Researcher: The starting design is a nanobody with this sequence: QVQLVESGGGLVQAGGSLRLSCAASGFTSDDRVAAWYRQAPGKEREWVAAIFIDDGDTKYADSVKGRFTISRDNAKNTVYLQMNSLKPEDTAVYYCYVYDGNDYWGQGTQVTVSA

Its target is protease B inhibitor 2 from Phaffomycetaceae, or possibly one domain of it: MSEKKSFIITLKEDATDPAIEKVKSFIKSIGGEISHEFSLIKGFSAKLPTTHVSSVEGDEAVATIEEDSEVHIQK

Structure prediction before any mutation:
């Protein structure tokens, strides 16, 4: 069973709008879903199968990819 | 009307090769991504490989890197999956998938790899 988790994906500063759209289309094509697109930086959150994270991280336009689960850490 | 028709499945021995085809029709733009998925008995459908139709850029699941090659022929509006060094665990129904803002699925073609 493929586990889907939420990730925060940021793009390189020089990523073009077409390159960003291709990353989003690729995420959709591997069973992912875009949750929120950021307005202040190039990036978005997405749910995607954890087994395919490396394929997203390997995209030339992607700067970082981090699991979103740390957002809910309380002290 | 959008249609995706897979072909090329069959029975092959481990270590062998097979080439799948997905003929697409009804699309009006090359701004789409095509992919192959597979579903083995008792398992969820999983992504295998993807190709961007406009520039031919490719992506692969880790389980098939170095063994499978996705390609396209835009003149024939067809996407291929060349499967080499096949293993019994590659046995599955293989589905063509396209995303252009909407999701499109083919009917599937059976690949069986015997030991």
């Amino acid at each position: 069973m493929s586990e889907k988790k939420s990730f925060i994906i940021t793009l390189k500063e020089d990523a073009t709008d077409p390159a960003i759209e291709k990353v989003k289309s690729f995420i959709k094509s591997i069973g992912g879903e875009i949750s929120h697109e950021f307005s202040l930086i190039k990036g978005f959150s997405a749910k995607l199968p954890t087994t395919h994270v490396s394929s997203v991280e390997g995209d030339e336009a992607v700067a970082t990819i981090e699991e979103d689960s740390e957002v809910h850490i309380q002290k | 009307q959008v249609q995706l028709v897979e072909s090329g499945g069959g029975l092959v021995q481990a270590g062998g090769s097979l080439r799948l085809s997905c003929a697409a029709s009804g699309f009006t733009s090359d701004d789409r991504v095509a992919a192959w998925y597979r579903q083995a008995p008792g398992k969820e459908r999983e992504w295998v490989a993807a190709i961007f139709i406009d520039d031919g850029d490719t992506k692969y699941a880790d389980s098939v890197k170095g063994r499978f090659t996705i390609s396209r022929d835009n003149a024939k509006n067809t996407v291929y999956l060349q499967m080499n060094s096949l293993k019994p665990e590659d046995t599955a129904v293989y589905y063509c998938y396209v995303y252009d803002g909407n999701d499109y699925w083919g009917q599937g073609t059976q690949v069986t790899v015997s030991a």

How does the nanobody sit?

Modeller: All structures and outcomes here are computed predictions, untested by experiment. Numbering runs sequentially along each chain, without an antibody scheme.

The nanobody lies mainly against the target helix carrying K22, S25, F26, K28, S29 and I30. In CDR2, D54 and D55 form salt bridges with target K22, while F52 rests against K22 and F26. Binder W47, A50 and K59 also surround target F26. V33 in CDR1 and Y97 and Y99 in CDR3 cover target S25, K28 and S29, and framework Y37 hydrogen-bonds to the target backbone at S29 and G31.

Researcher: How does the Y97→F candidate bind compared with the starting design?

Modeller: It is predicted to bind about as well, so the starting design stays. Either ring lies against target S29, suggesting that the tyrosine hydroxyl adds little. Elsewhere, binder D57 takes over from D54 in pairing with target K22.

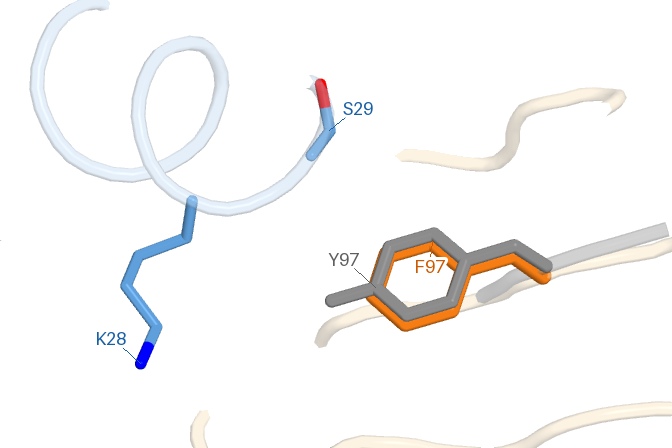
Y97→F is shown with the old side chain in gray, the new one in orange, and target K28 and S29 in blue. Here and below, any dashes link polar atoms that lie close in one sampled model; the description keeps to bonds found in a majority of the models.

Researcher: In what direction, if any, would D55→W move binding?

Modeller: Downward, by the prediction. Tryptophan cannot make the salt bridge that this CDR2 aspartate forms with target K22. Losing that charge pair is a plausible cause, though the candidate has no reliable pose to show where the large ring goes.

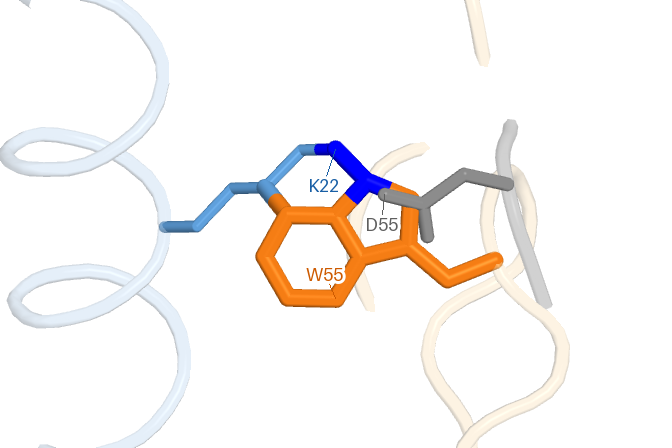
D55→W is shown beside target K22.

Researcher: Is V33→A likely to hurt the interaction?

Modeller: Yes, it is predicted to hurt. The CDR1 valine touches target S25 and S29, a helical turn apart. Alanine may be too short to reach these small residues, but its placement is too uncertain to confirm that.

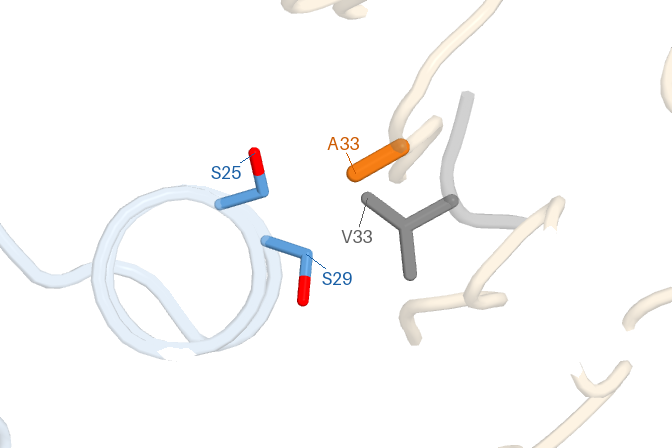
V33→A is shown with target S25 and S29.

Researcher: What would D55→T/D103→W do to target engagement?

Modeller: Weaker engagement is predicted. Threonine removes the charge that pairs with target K22, while tryptophan adds bulk in CDR3, where D103 only grazes target K28. No dependable pose emerges. The result fits a need for aspartate at binder position 55, but the two effects cannot be separated.

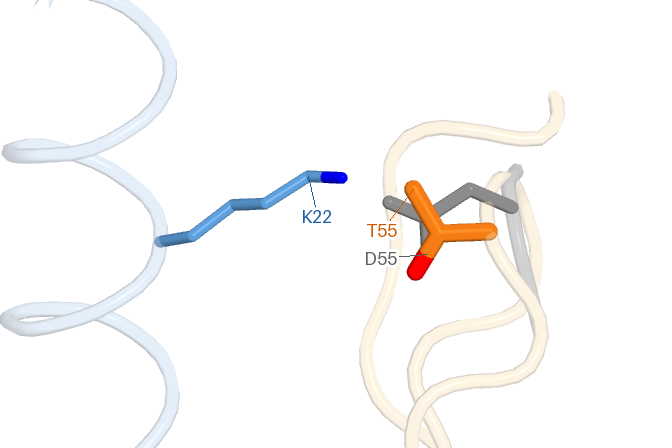
D55→T is shown beside target K22.

Researcher: How does F52→E/D55→R compare with the best design so far?

Modeller: It is predicted to bind more weakly. CDR2 loses both the ring lying against target K22 and F26 and a salt bridge to K22. Arginine might also repel that lysine. The model cannot place this candidate with confidence, and either replacement could be responsible.

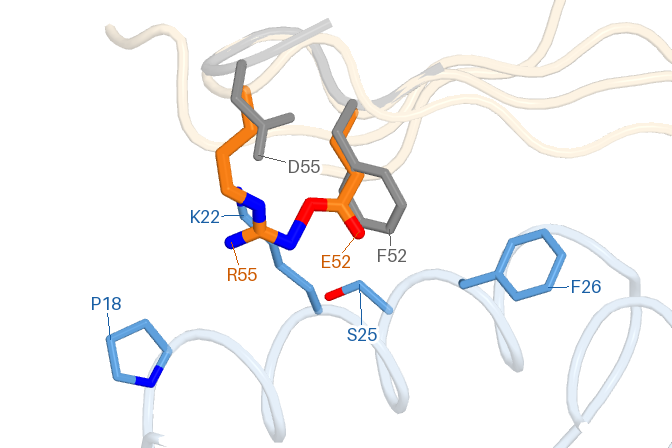
F52→E/D55→R is laid onto the earlier design's pose, with target P18, K22, S25 and F26.

Researcher: Which way, if any, would F52→R/D54→N move binding?

Modeller: Predicted binding stays about level, and the starting design is kept. The ring's contacts with target K22 and F26 disappear, as does the aspartate's bridge to K22, and neither new residue holds a steady contact. The nanobody shifts: its W47, A50 and K59 now meet target G31, S29 and I30, respectively, while Y37 loses its hold on S29 and I30. The new contacts may offset the losses, so this says little about how arginine would fit the original pose.

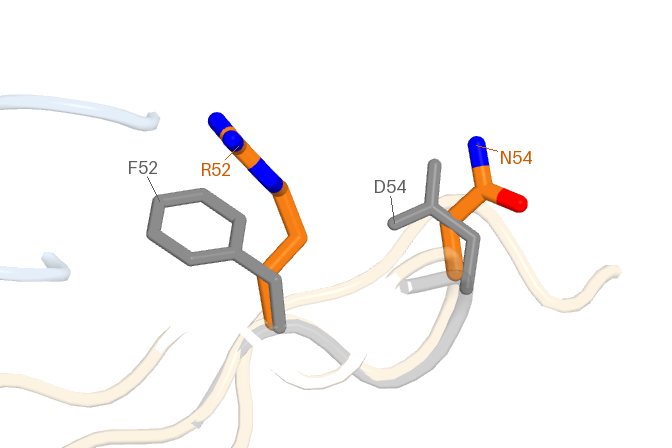
F52→R/D54→N is shown with the old binder laid onto the new pose and no target residue near enough to draw.

Researcher: Would F52→N/Y99→L harm the interaction?

Modeller: Yes, a large loss is predicted. Two aromatic rings go at once, one from CDR2 over target K22 and F26, the other from CDR3 over target S25 and K28. The smaller side chains probably cover less of the helix, although there is no trustworthy pose and no way to divide the blame.

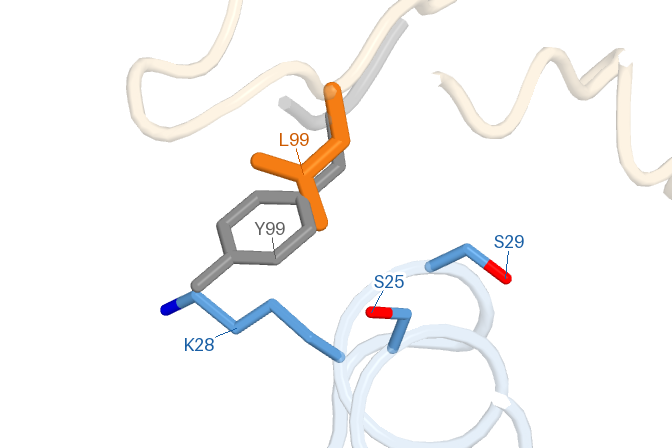
Y99→L is laid onto the earlier design's pose, with target S25, K28 and S29.

Researcher: What consequence do you predict for Y97→N?

Modeller: Probably weaker engagement. Tyrosine rests against target S29, whereas the asparagine candidate has no settled placement. Since phenylalanine is tolerated here, the ring seems to be the useful part, and a small polar amide is a poor substitute.

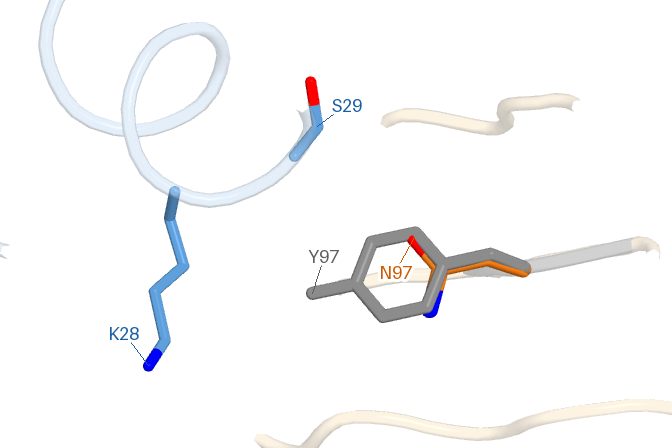
Y97→N is laid onto the earlier design's pose, with target K28 and S29.

Researcher: How does D103→I bind relative to the best design so far?

Modeller: About equally in the prediction, so it is not carried forward. Like aspartate, isoleucine only brushes target K28, suggesting that charge matters little at this edge of CDR3. Binder Y97 gains a hydrogen bond to the backbone of target K28, while binder D54 loses its bridge to K22.

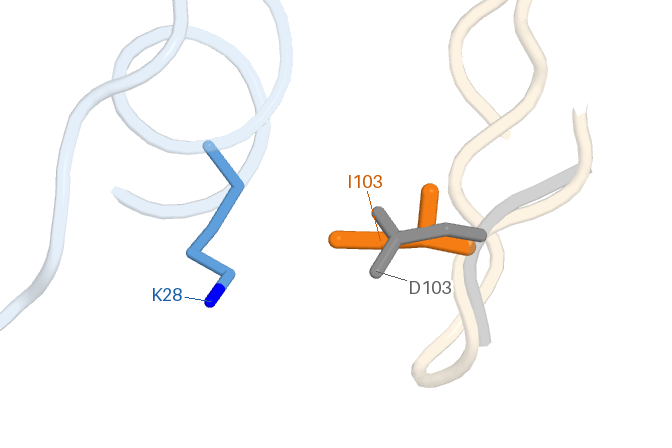
D103→I is shown beside target K28.

Researcher: In what direction, if any, would V33→I/F52→W take binding?

Modeller: Upward, according to the model, making this the best design so far. Isoleucine keeps valine's contacts with target S25 and S29 and, with its extra carbon, reaches F26. Tryptophan still lies against target K22 and F26 and adds a hydrogen bond to S25, which phenylalanine's ring cannot donate. Binder D57 replaces D54 as a partner for target K22, and Y37 loses touch with target I30. Fuller coverage of the helix probably explains the gain, but the credit belongs to the pair.

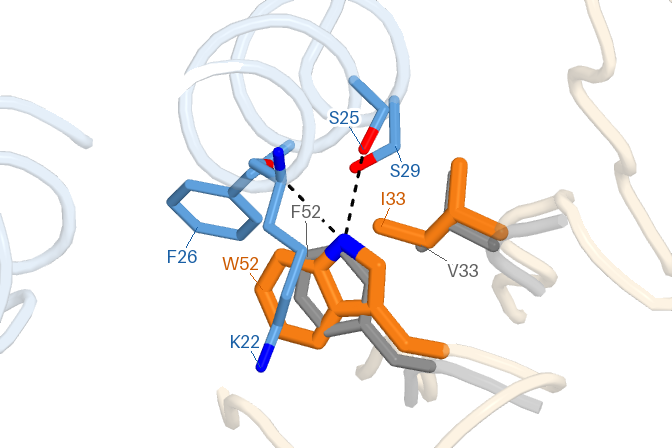
V33→I/F52→W is shown with target K22, S25, F26 and S29.

Researcher: With that pair carried forward, is Y99→D likely to hurt?

Modeller: Yes, predicted binding falls. The CDR3 tyrosine covers target S25 and K28, whereas aspartate scarcely reaches K28. An acid near a lysine might look attractive, but no salt bridge appears, and the ring's broad surface seems worth more than the charge.

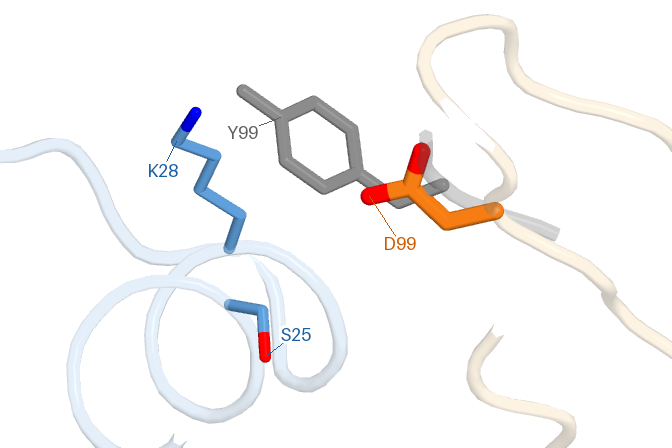
Y99→D is shown with target S25 and K28.

Researcher: What would K59→W mean for engagement?

Modeller: Stronger engagement is predicted, and this becomes the best design so far. The binder's CDR2 lysine touches target F26 and forms a salt bridge with the target's D59. Tryptophan gives up that bridge but lies against both target F26 and K22, and binder D57 now also nestles against K22. A broad ring suits a phenylalanine and the hydrocarbon stem of a lysine, which may outweigh the lost charge pair.

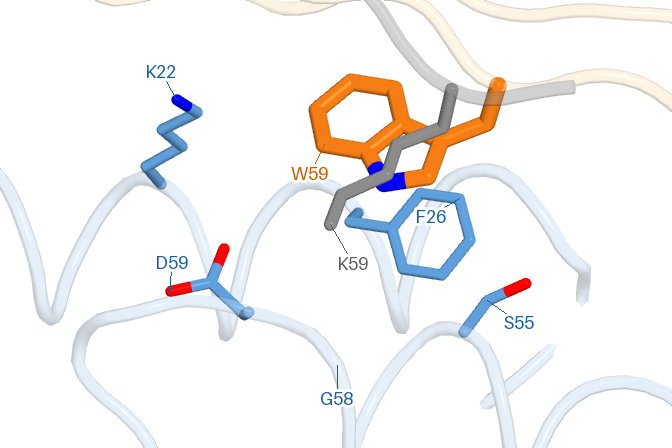
K59→W is shown with target K22, F26, S55, G58 and D59.

Researcher: Keeping W59, how does I33→F compare?

Modeller: It is predicted to bind far more weakly. Isoleucine fits against target S25, F26 and S29, while the phenylalanine candidate cannot be placed reliably. Alanine's earlier loss and this one suggest a space of limited size or particular shape, which a methyl group underfills and a rigid ring crowds.

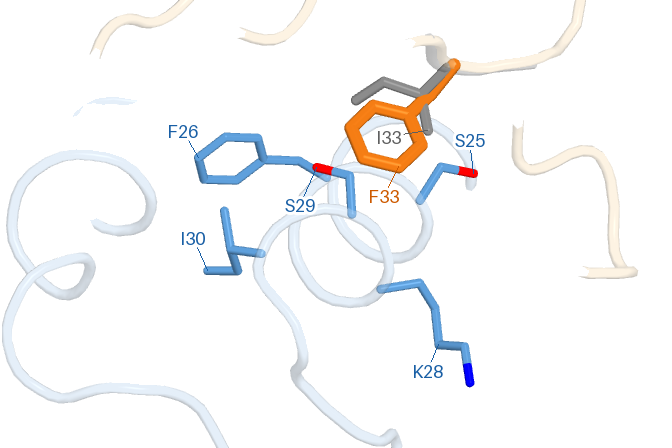
I33→F is laid onto the earlier design's pose, with target S25, F26, K28, S29 and I30.

Researcher: Which way, if any, would I33→V/W52→F move binding?

Modeller: Sharply downward, in the prediction. This restores the two original residues while retaining W59. Valine keeps target S25 and S29 but loses F26. Tryptophan 52, which in the best design so far lies against target K22 and S25, gives way to a ring touching only K22. Binder A50 regains contact with target F26, apparently without compensating. The I33 and W52 pair therefore still seems to matter alongside W59.

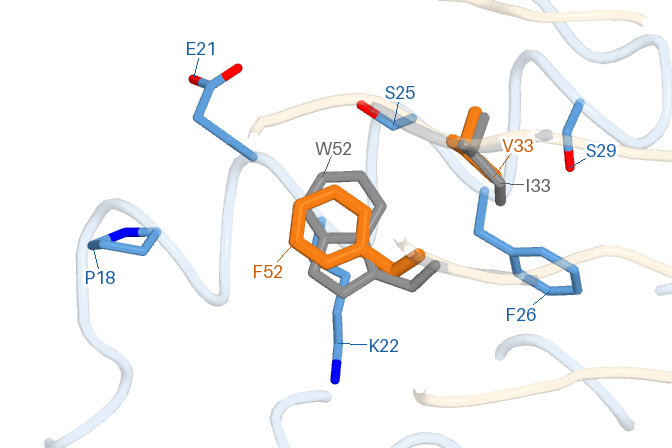
I33→V/W52→F is shown with target residues including K22, S25, F26 and S29.

Researcher: Is W59→Y likely to damage the interaction?

Modeller: Yes, the predicted damage is large. Tryptophan spans target K22 and F26, and the tyrosine candidate has no convincing pose. Being aromatic is apparently not enough. Tryptophan's larger double ring may fit particularly well, but the contacts do not explain so steep a drop when lysine supports the starting pose.

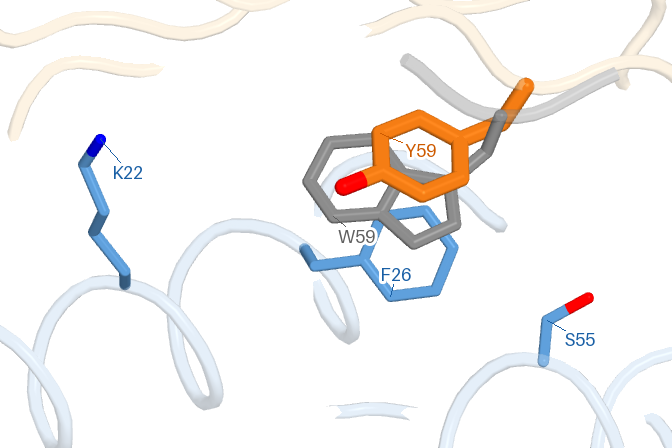
W59→Y is shown with target K22, F26 and S55.

Researcher: What consequence do you predict for D31→E?

Modeller: Probably stronger engagement, so the replacement is kept. The CDR1 aspartate has no steady target contact, and glutamate, with the same charge and one more carbon, just grazes target P18. So faint a contact does not really explain the gain.

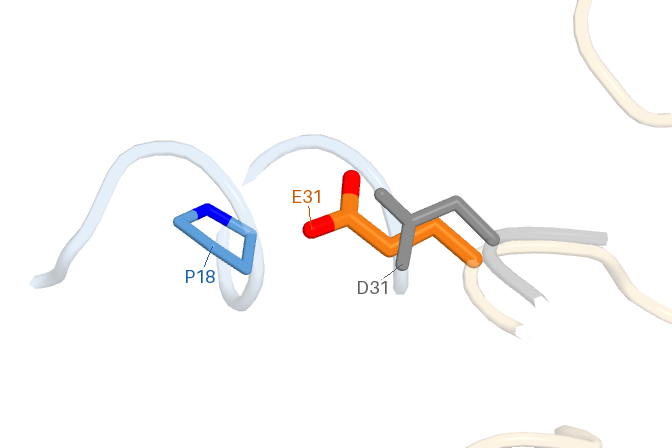
D31→E is shown beside target P18.

Researcher: Which design is best overall?

Modeller: The one carrying D31→E/V33→I/F52→W/K59→W: QVQLVESGGGLVQAGGSLRLSCAASGFTSDERIAAWYRQAPGKEREWVAAIWIDDGDTWYADSVKGRFTISRDNAKNTVYLQMNSLKPEDTAVYYCYVYDGNDYWGQGTQVTVSA

It is predicted to bind far better than the starting design, though confidence in its modelled interface is only moderate.

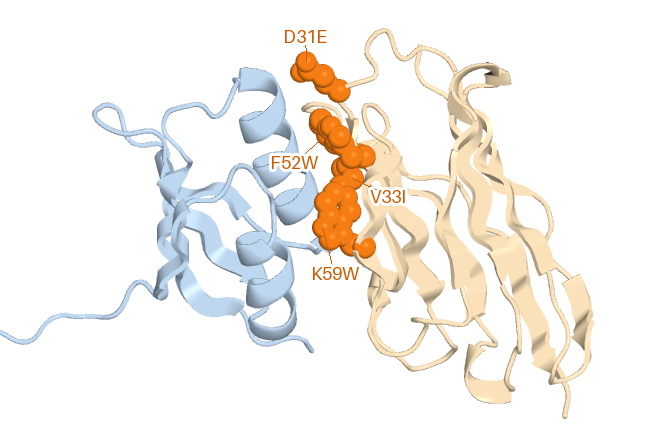
The whole final complex is shown with the target in pale blue, the binder in pale orange, and side chains that differ from the start as orange spheres.

Researcher: What does this target want from a binder?

Modeller: The predictions favor close coverage of the target helix from K22 to I30. That means a medium, branched side chain at binder position 33, with isoleucine reaching target F26, paired with tryptophan at 52 over target K22 and S25. Another tryptophan at 59 spans target K22 and F26. Binder D55 and D57 supply negative charge around that lysine, while D54's bridge appears dispensable.

They also favor rings in CDR3: tyrosine or phenylalanine at 97 against target S29, and tyrosine at 99 against target S25 and K28. Glutamate is preferred at binder position 31, for unclear reasons. In the framework, Y37 hydrogen-bonds to the target backbone, W47 meets target F26, I30 and H52, and E44 touches target M1, though no candidate tests these three.

The predictions argue against alanine or phenylalanine at binder position 33, tyrosine at 59, giving up the acid at 55, and trading the rings at 97 or 99 for small polar side chains.